The target was a ubiquinol-cytochrome C chaperone family protein from Ferrovibrio, possibly a single domain of it: MPDSLDGRFDMIVLHTFLVMRRLRNIVGQGGDQLSQDLFDLLFADMDNNLREIGVGDLGVGKRVKKMAQAFYGRVEAYEAGLLATDDAILTDALTRNLYGTTQPALPNQLAMAAYMRFAGTQLAGQTDTKILAGNVVFPAAPA

The starting binder was an antibody Fv: VH: DVQLQESGPSLVKPSQTLSLTCSVTGDSLYLEMQSWIRKFPGNRLEYMGYVLFPRSIEYNPSLKSRISITRDTSKNQYYLDLNSVTTEDTATYYCANDFRGYWGQGTLVTVSA VL: DIVLTQSPATLSVTPGNSVSLSCRASQSIDDYLHWYQQKSHESPRLLIKFASTLQSGIPSRFSGSGSGTDFTLSINSVETEDFGMYFCQQSDDVISTFGGGTKLEIK

Co-folded model of the target and the binder:
């Protein structure tokens, strides 16, 4: 796939991860089911977009499968990074998973790590009702 | 952690439909790719197909027209139907979560008159 | 179909020795190759994902290497619990395929 499509996928994955992580804190099965529904919608949209730009069905199916595997790997890495108290694990996860085709400067890695931690805190402060209704508010991206 | 458990009949007659259920329990946190895989006598493995999301279902061409894989996310279950079975469909059937690399314990299904 | 050829079919080893198992793909699959262990009457157990990444909870005596068409699973200092069947799986294609397996048995 083109690098620009991979880059949008990486940012979508990062934000989807943050929402799904927030949904895990909601008591009962509503959060788990909404997490699954969000994932299903995301990948259905990605599949439709690939078909709309003329990628063949065999190419689209294989590519969507690989994107889904990459999403799962990123979720595992980002979770490990957020659980750690220092930024080394999280910046390593970002280097592998967000900046994969570039050599980011350390300030960019640290800024995105700070954004992820701040966004996580902001999502935690929003009500369960707001989140479950899909009214999620993210902070501004780093300047 | 996630656990997978296959259930269904252990004996099916030729020409009937083999129907199996995979129940997923435990901490199912994120993305799931749900598949069916069978192991024949002689230890050969065959990937039958998967469901990734409602519209992304893929089947092994060797089984096309006979196979159906469906899911019920509200029950956290997915299903295998294999039509018009013959004795050559005798195998141990596994459901699996591909991204986690977890497989169920497997269920032996014998197709015999 | 992408054919995975595993060799040897059977490998006899004395505990404490090291072994290498081979999986060769009929076409390049980049690093989309995974290694499983299956003991009698047990579920397959993922050991190595994406050619070289050790699965969480798997002992560090297991390692994987290779890319493209030639892949190797290595077990340093085989333990008695390691005997059983080993197979590779490719996930590069839409539908996965598996190798024929290597039986690791006590010499």
């Amino acid at each position: 796939m083109p690098d620009s499509l991979d880059g949008r996928f990486d940012m979508i994955v990062l934000h989807t991860f943050l929402v799904m992580r927030r949904l895990r804190n909601i008591v009962g099965q509503g959060g788990d089911q909404l997490s699954q529904d969000l994932f299903d919608l995301l990948f259905a949209d990605m599949d439709n977009n690939l078909r709309e730009i003329g990628v063949g069905d065999l190419g689209v199916g294989k590519r969507v499968k690989k994107m889904a595997q990459a999403f799962y790997g990123r979720v595992e890495a980002y979770e490990a990074g957020l659980l750690a108290t220092d930024d080394a694990i999280l910046t390593d996860a970002l280097t592998r998973n967000l900046y994969g085709t570039t050599q980011p400067a350390l300030p960019n890695q640290l800024a995105m790590a700070a954004y992820m931690r701040f966004a996580g805190t902001q999502l935690a402060g929003q009500t369960d009702t707001k989140i479950l209704a899909g009214n999620v508010v993210f902070p501004a991206a780093p300047a | 952690d996630v656990q997978l458990q296959e259930s269904g009949p252990s004996l099916v007659k030729p020409s009937q439909t083999l129907s199996l259920t995979c129940s997923v329990t435990g901490d199912s946190l994120y993305l799931e790719m749900q598949s069916w895989i069978r192991k024949f006598p002689g230890n050969r493995l065959e990937y039958m197909g998967y469901v990734l999301f409602p519209r992304s279902i893929e089947y092994n061409p060797s089984l096309k027209s006979r196979i159906s894989i469906t899911r019920d996310t509200s029950k956290n279950q997915y299903y295998l139907d294999l039509n018009s079975v013959t004795t050559e469909d005798t195998a141990t059937y596994y459901c699996a979560n591909d991204f986690r690399g977890y497989w169920g314990q497997g269920t032996l299904v014998t197709v015999s008159a | 179909d992408i054919v995975l050829t595993q060799s040897p079919a059977t490998l006899s080893v004395t505990p404490g020795n090291s072994v290498s198992l081979s999986c060769r793909a009929s076409q390049s699959i980049d690093d989309y190759l995974h290694w499983y262990q299956q003991k009698s009457h047990e579920s397959p157990r993922l050991l190595i994902k994406f050619a070289s990444t050790l699965q969480s909870g798997i002992p560090s005596r297991f390692s994987g290497s290779g890319s493209g068409t030639d892949f190797t699973l290595s077990i340093n200092s085989v333990e008695t619990e390691d005997f059983g069947m080993y197979f590779c799986q490719q996930s590069d294609d839409v539908i996965s395929t598996f190798g024929g397996g290597t039986k690791l048995e006590i010499k």

The site lay on the target's helices. Heavy-chain loops covered a hydrophobic surface that included target Phe39, Val64, Ala68, Phe71 and Tyr72, while the light chain met target Lys62, Lys65 and Lys66. Residues are numbered sequentially along each chain, not by an antibody scheme. All structures and outcomes here are model predictions, and none was measured.

## Variant 1: heavy-chain L31W

L31W was predicted to be neutral. Leucine at this CDR-H1 position lay against target Phe39 and Phe71. Tryptophan kept those partners and reached target Met20, but the wider hydrophobic contact earned no advantage.

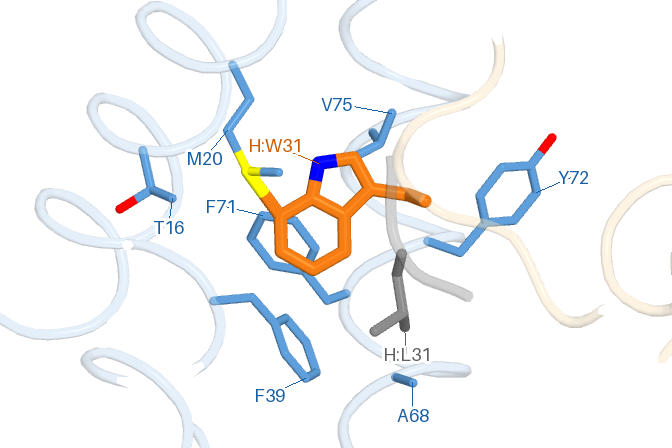
Heavy-chain L31W near target Met20, Phe39 and Phe71, with the old side chain gray, the new one orange and the target's residues blue. In every panel, a dashed line is a polar contact in that particular model; the discussion ignores those that don't recur across predictions.

## Variant 2: heavy-chain L31Y and P54K

Together, L31Y and P54K left the ranking essentially unchanged. Heavy-chain Tyr31 extended the leucine's contacts to target Tyr72 and Val75. In CDR-H2, proline had rested on target Asp40, whereas lysine only grazed it and target Asp37, forming no salt bridge despite the opposite charges.

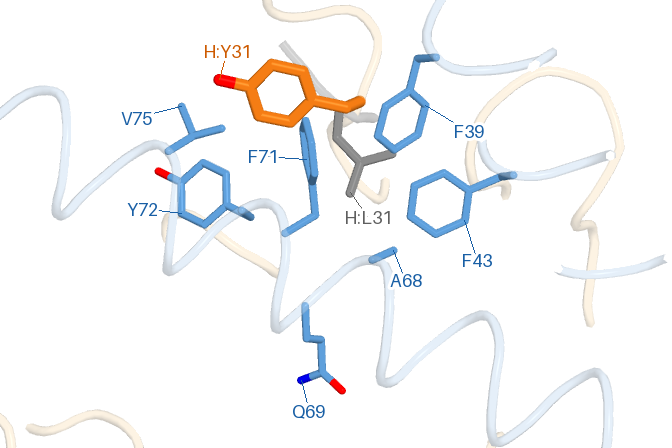
Heavy-chain L31Y beside target Phe39, Phe71, Tyr72 and Val75.

## Variant 3: heavy-chain L31D

L31D was also predicted to be neutral. Aspartate gave up the leucine's aromatic partners and made no stable contact. Heavy-chain Pro54 picked up target Phe39 and Phe43, and heavy-chain Phe53 reached target Gln36, which may have compensated.

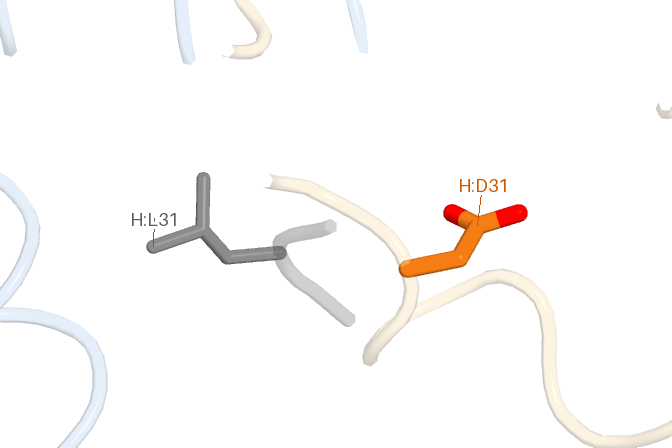
Heavy-chain L31D, with the old binder overlaid on the new pose and no target residue near enough to draw.

## Variant 4: light-chain F50W and S91R

With F50W and S91R, the design ranked about level with the running best. Both original side chains had been peripheral. Tryptophan in CDR-L2 now packed against target Gln69, and arginine in CDR-L3 hydrogen-bonded to it. The contacts did not explain the lack of benefit.

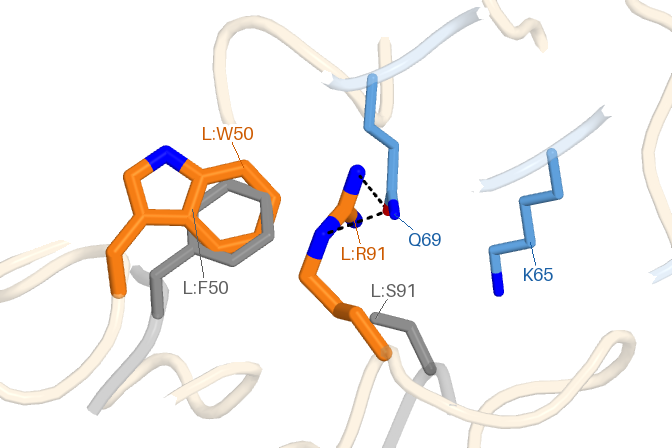
Light-chain F50W and S91R near target Lys65 and Gln69.

## Variant 5: heavy-chain L52I

L52I made binding neither more nor less likely, by the model. The CDR-H2 leucine had contacted target Val64 and Ala68. Isoleucine retained only Ala68, while heavy-chain Phe53 gained target Gln36. A differently branched hydrophobic side chain appeared acceptable here.

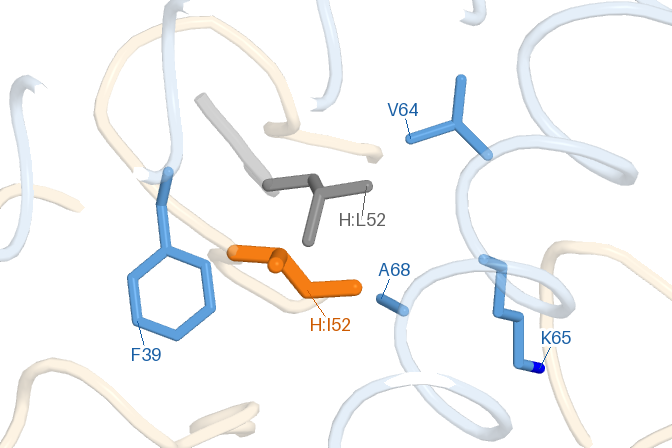
Heavy-chain L52I with target Phe39, Val64, Lys65 and Ala68.

## Variant 6: heavy-chain L52V

The ranking held with L52V. The shorter valine lost target Val64 and only brushed Ala68. New packing of heavy-chain Tyr30 on target Phe17, and of heavy-chain Phe53 on target Gln36, may have offset the loss.

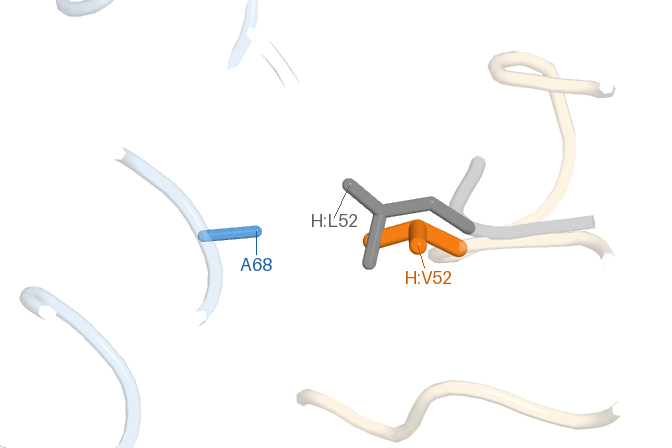
Heavy-chain L52V near target Ala68, with the old binder overlaid on the new pose.

## Variant 7: heavy-chain E58Y

E58Y was predicted to be beneficial and became the running best. Glutamate in CDR-H2 had scarcely reached target Gly61. Tyrosine packed against target Leu58 and Gly61 and hydrogen-bonded to Asp57 and to the backbone of Asp57 and Gly61. Light-chain Asp92 also gained a backbone hydrogen bond with target Lys66.

Glycine leaves a helix surface exposed, which probably suited a flat ring tipped with a hydroxyl. Removing a negative charge near target Asp57 may also have helped.

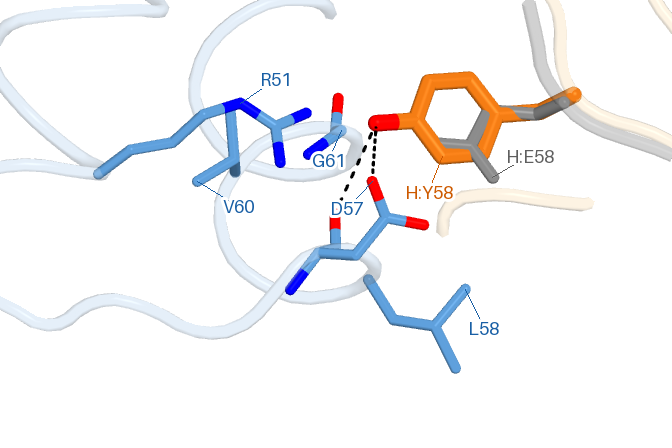
Heavy-chain E58Y against target Asp57, Leu58 and Gly61.

## Variant 8: heavy-chain F53L and light-chain V94M

Combining F53L and V94M gave a variant that ranked lower than the new running best. Heavy-chain Phe53 had covered target Asp40, Phe43 and Ala44, but leucine only skimmed Phe39. In CDR-L3, methionine kept the valine's contact with target Gly61 and backbone hydrogen bond with Lys65, but lost Lys62. Heavy-chain Tyr58 also lost its bond to the target Asp57 backbone. Neither edit could be blamed alone.

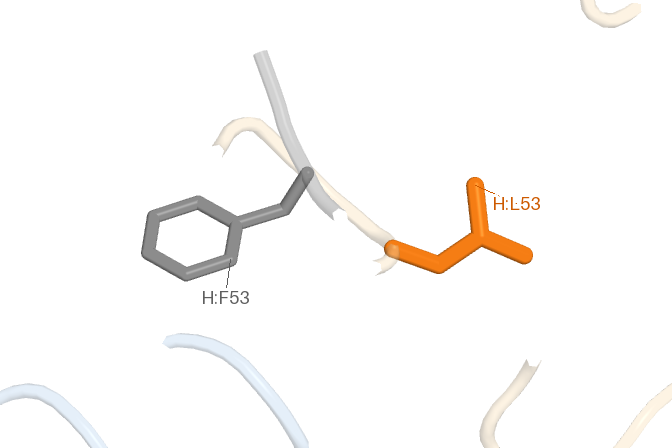
Heavy-chain F53L, with the old binder overlaid on the new pose and no target residue within drawing range.

## Variant 9: light-chain S91Y and V94W

S91Y with V94W was predicted to be strongly deleterious. Tyrosine exchanged the serine's backbone hydrogen bond with target Lys65 for packing on Lys65 and Gln69 and a hydrogen bond to Gln69. Tryptophan reached target Leu58 but lost Gly61 and the valine's backbone bond with Lys65.

Heavy-chain Tyr50 and Leu52 also lost contact with target Lys65 and Phe39, respectively. The added bulk in CDR-L3 may have disturbed the seating of the heavy chain.

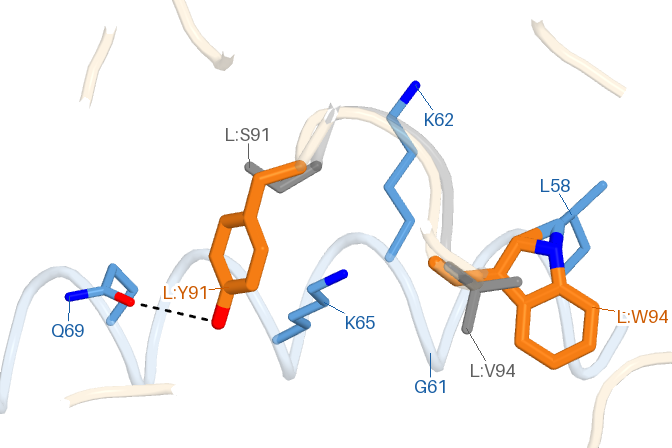
Light-chain S91Y and V94W among target Leu58, Lys62, Lys65 and Gln69.

## Variant 10: light-chain S96N

S96N had no clear predicted effect. The CDR-L3 serine had been at the limit of contact with target Lys65, and asparagine formed a hydrogen bond to it. That bond may have done little more than replace one to water.

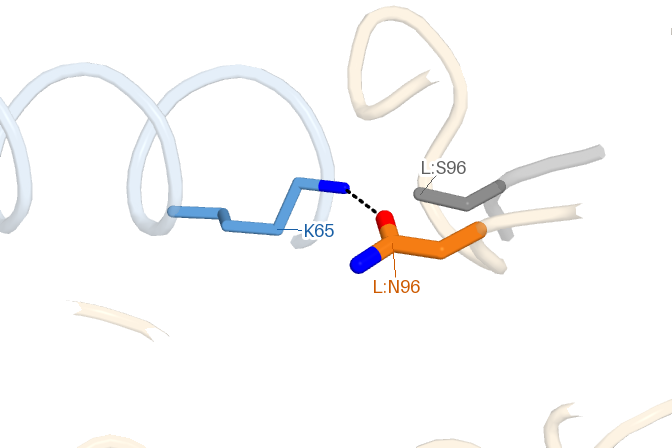
Light-chain S96N next to target Lys65.

## Variant 11: light-chain D93W and V94W

The variant carrying D93W and V94W was far less likely to bind, by the model. Light-chain Trp93 kept the aspartate's backbone bond with target Lys65 and added packing on Leu58 and Lys62, but removed a negative charge near the lysines. Light-chain Trp94 gained target Leu58 and lost the backbone bond with Lys65.

As in variant 9, heavy-chain Tyr50 and Leu52 lost contacts. The shared V94W edit was a plausible cause, although it was never tested alone.

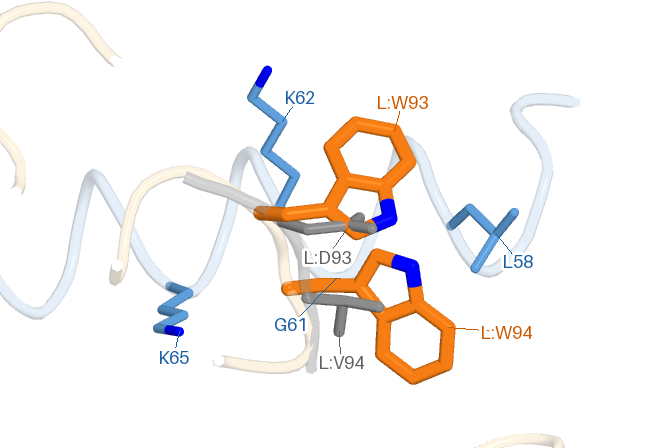
Light-chain D93W and V94W near target Leu58, Gly61, Lys62 and Lys65.

## Variant 12: heavy-chain Y58H

Y58H ranked lower than the running best. Histidine made only marginal contact with target Gly61, losing the tyrosine's hydrogen bonds and its packing on Leu58. A shorter polar ring apparently could not span the same distance.

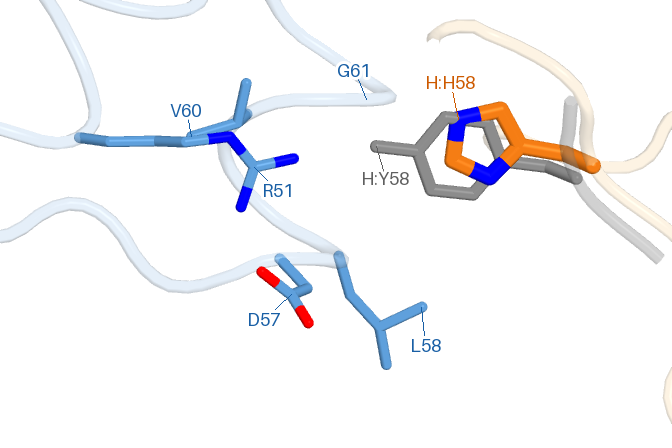
Heavy-chain Y58H with target Asp57, Leu58 and Gly61.

## Variant 13: heavy-chain L52Q

L52Q was predicted to be deleterious. In the running best, leucine contacted target Phe39, Val64 and Ala68. Glutamine kept Val64 and hydrogen-bonded to the backbone of target Gly61 and Lys65, but left Phe39 and Ala68. Heavy-chain Tyr58 also lost a hydrogen bond to target Asp57. Since isoleucine and valine had been tolerated earlier, polarity was a likelier problem than reduced packing.

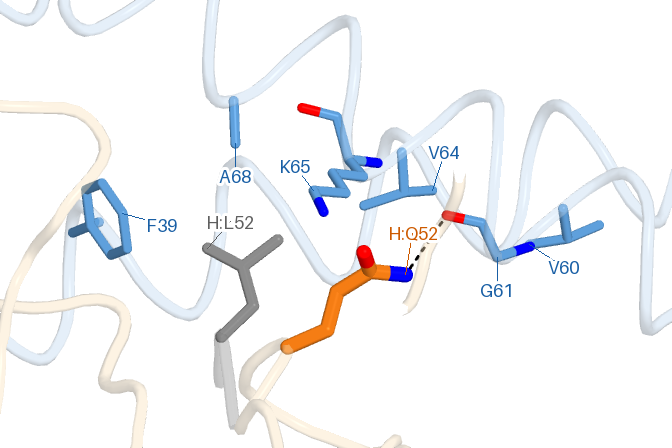
Heavy-chain L52Q among target Phe39, Gly61, Val64, Lys65 and Ala68.

## Variant 14: heavy-chain Y58L

Y58L made the design less likely to bind, by the model. Leucine, like histidine, stayed at the fringe of target Gly61 and reproduced none of the tyrosine's hydrogen bonds. Hydrophobicity alone seemed insufficient, suggesting that tyrosine's reach and hydroxyl mattered.

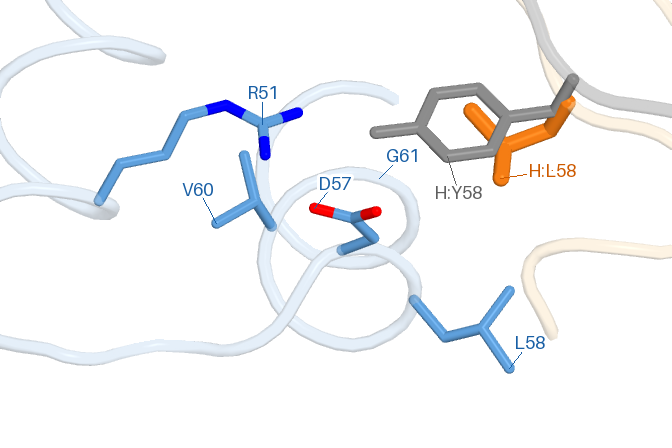
Heavy-chain Y58L with target Asp57, Leu58 and Gly61.

## Variant 15: heavy-chain F99M and light-chain V94P

The pairing of F99M and V94P was predicted to be neutral. In CDR-H3, methionine preserved the phenylalanine's packing on target Ala68, Gln69 and Tyr72 and added Lys65. Proline retained all the valine's contacts, including the backbone bond with target Lys65. An aromatic ring thus seemed dispensable at heavy-chain position 99.

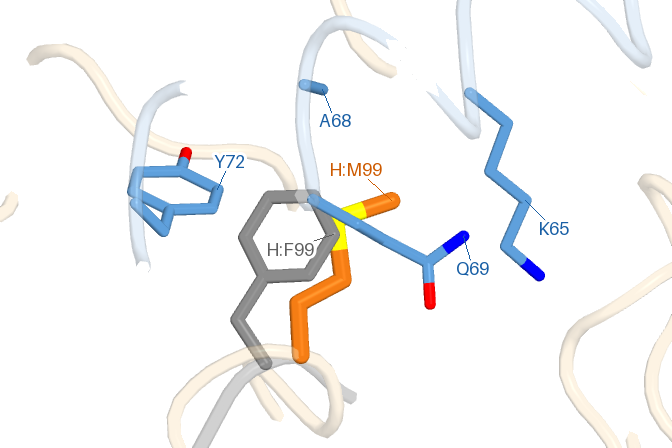
Heavy-chain F99M against target Lys65, Ala68, Gln69 and Tyr72.

## Variant 16: heavy-chain L31W

Applied to the design carrying E58Y, L31W ranked lower. Tryptophan kept target Phe39 and Phe71, lost Tyr72 and reached Thr16, Met20 and Leu42. Meanwhile, heavy-chain Tyr50 lost target Lys65, and heavy-chain Phe53 lost target Asp40 and Phe43. The edit had been neutral in variant 1, so its cost probably depended on how the rest of the interface sat.

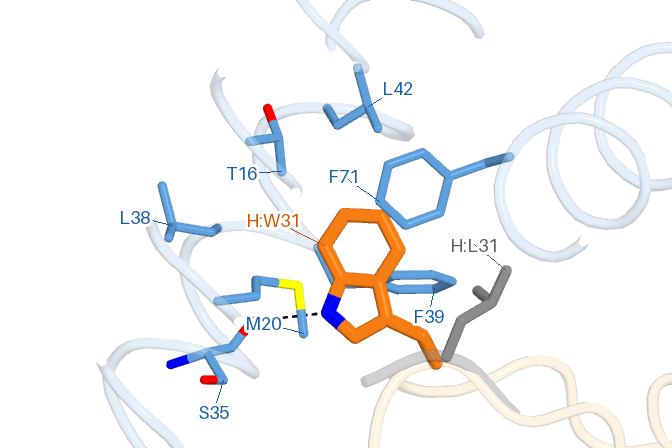
Heavy-chain L31W among target Thr16, Met20, Phe39, Leu42 and Phe71.

## Variant 17: heavy-chain F53G and F99L

F53G with F99L ranked higher and became the running best. Glycine surrendered the phenylalanine's packing on target Asp40, Phe43 and Ala44, while heavy-chain Leu99 maintained contact with target Ala68, Gln69 and Tyr72.

The CDR-H1 contacts shifted. Heavy-chain Ser28 met target Arg24, heavy-chain Leu29 formed a backbone hydrogen bond with target Asp32, and heavy-chain Tyr30 took up target Phe39 as heavy-chain Leu31 left it. Removing bulk may have allowed a better fit, but neither edit was isolated.

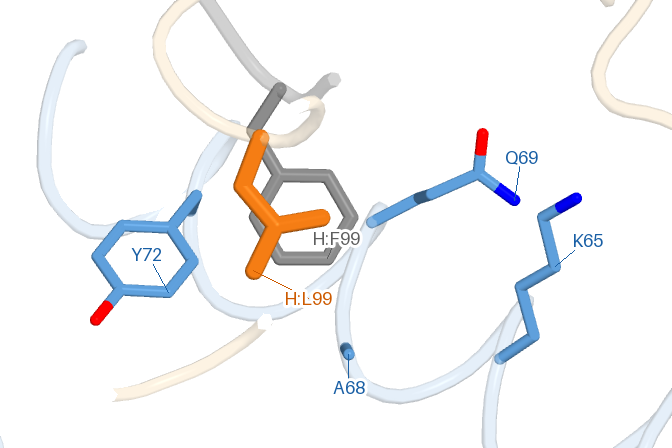
Heavy-chain F99L against target Lys65, Ala68, Gln69 and Tyr72.

## The final design

The best design carried heavy-chain F53G, E58Y and F99L, ranked far higher than the start, and had a confidently predicted interface: VH: DVQLQESGPSLVKPSQTLSLTCSVTGDSLYLEMQSWIRKFPGNRLEYMGYVLGPRSIYYNPSLKSRISITRDTSKNQYYLDLNSVTTEDTATYYCANDLRGYWGQGTLVTVSA VL: DIVLTQSPATLSVTPGNSVSLSCRASQSIDDYLHWYQQKSHESPRLLIKFASTLQSGIPSRFSGSGSGTDFTLSINSVETEDFGMYFCQQSDDVISTFGGGTKLEIK

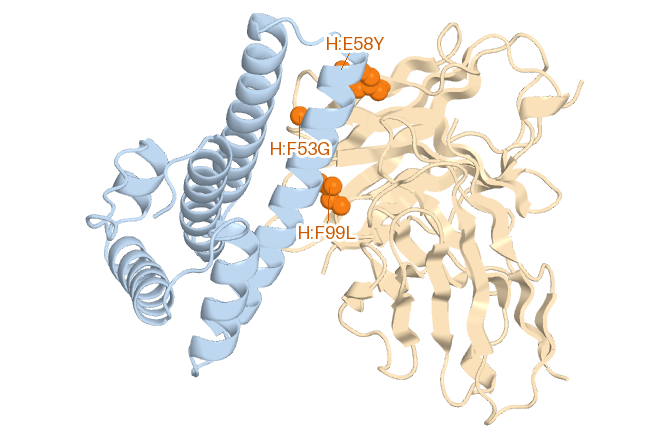
The final complex, with the target pale blue, the binder pale orange and the side chains that differ from the start as orange spheres.

## What the predictions favored

The clearest preference was for tyrosine at heavy-chain position 58, lying over target Leu58 and Gly61 and hydrogen-bonding to Asp57. Glutamate, histidine and leucine all ranked lower. The hydrophobic surface favored an aliphatic residue at heavy-chain position 52, facing target Phe39, Val64 and Ala68, and accepted nonpolar side chains at heavy-chain position 99, against target Tyr72. Glycine at heavy-chain position 53 was favored in combination with heavy-chain Leu99.

In CDR-L3, the predictions favored a compact valine or proline at position 94, preserving the backbone bond with target Lys65. Salt bridges flanked the modelled interface, joining light-chain Asp92 to target Lys66, light-chain Lys49 to target Glu76, and heavy-chain Arg71 to target Asp40, although none of these binder residues was varied.

The predictions argued against paired bulky aromatics in CDR-L3, glutamine at heavy-chain position 52, and tryptophan at heavy-chain position 31 once E58Y was present. Extra contacts at an edited residue often brought no predicted gain, particularly when contacts elsewhere were lost.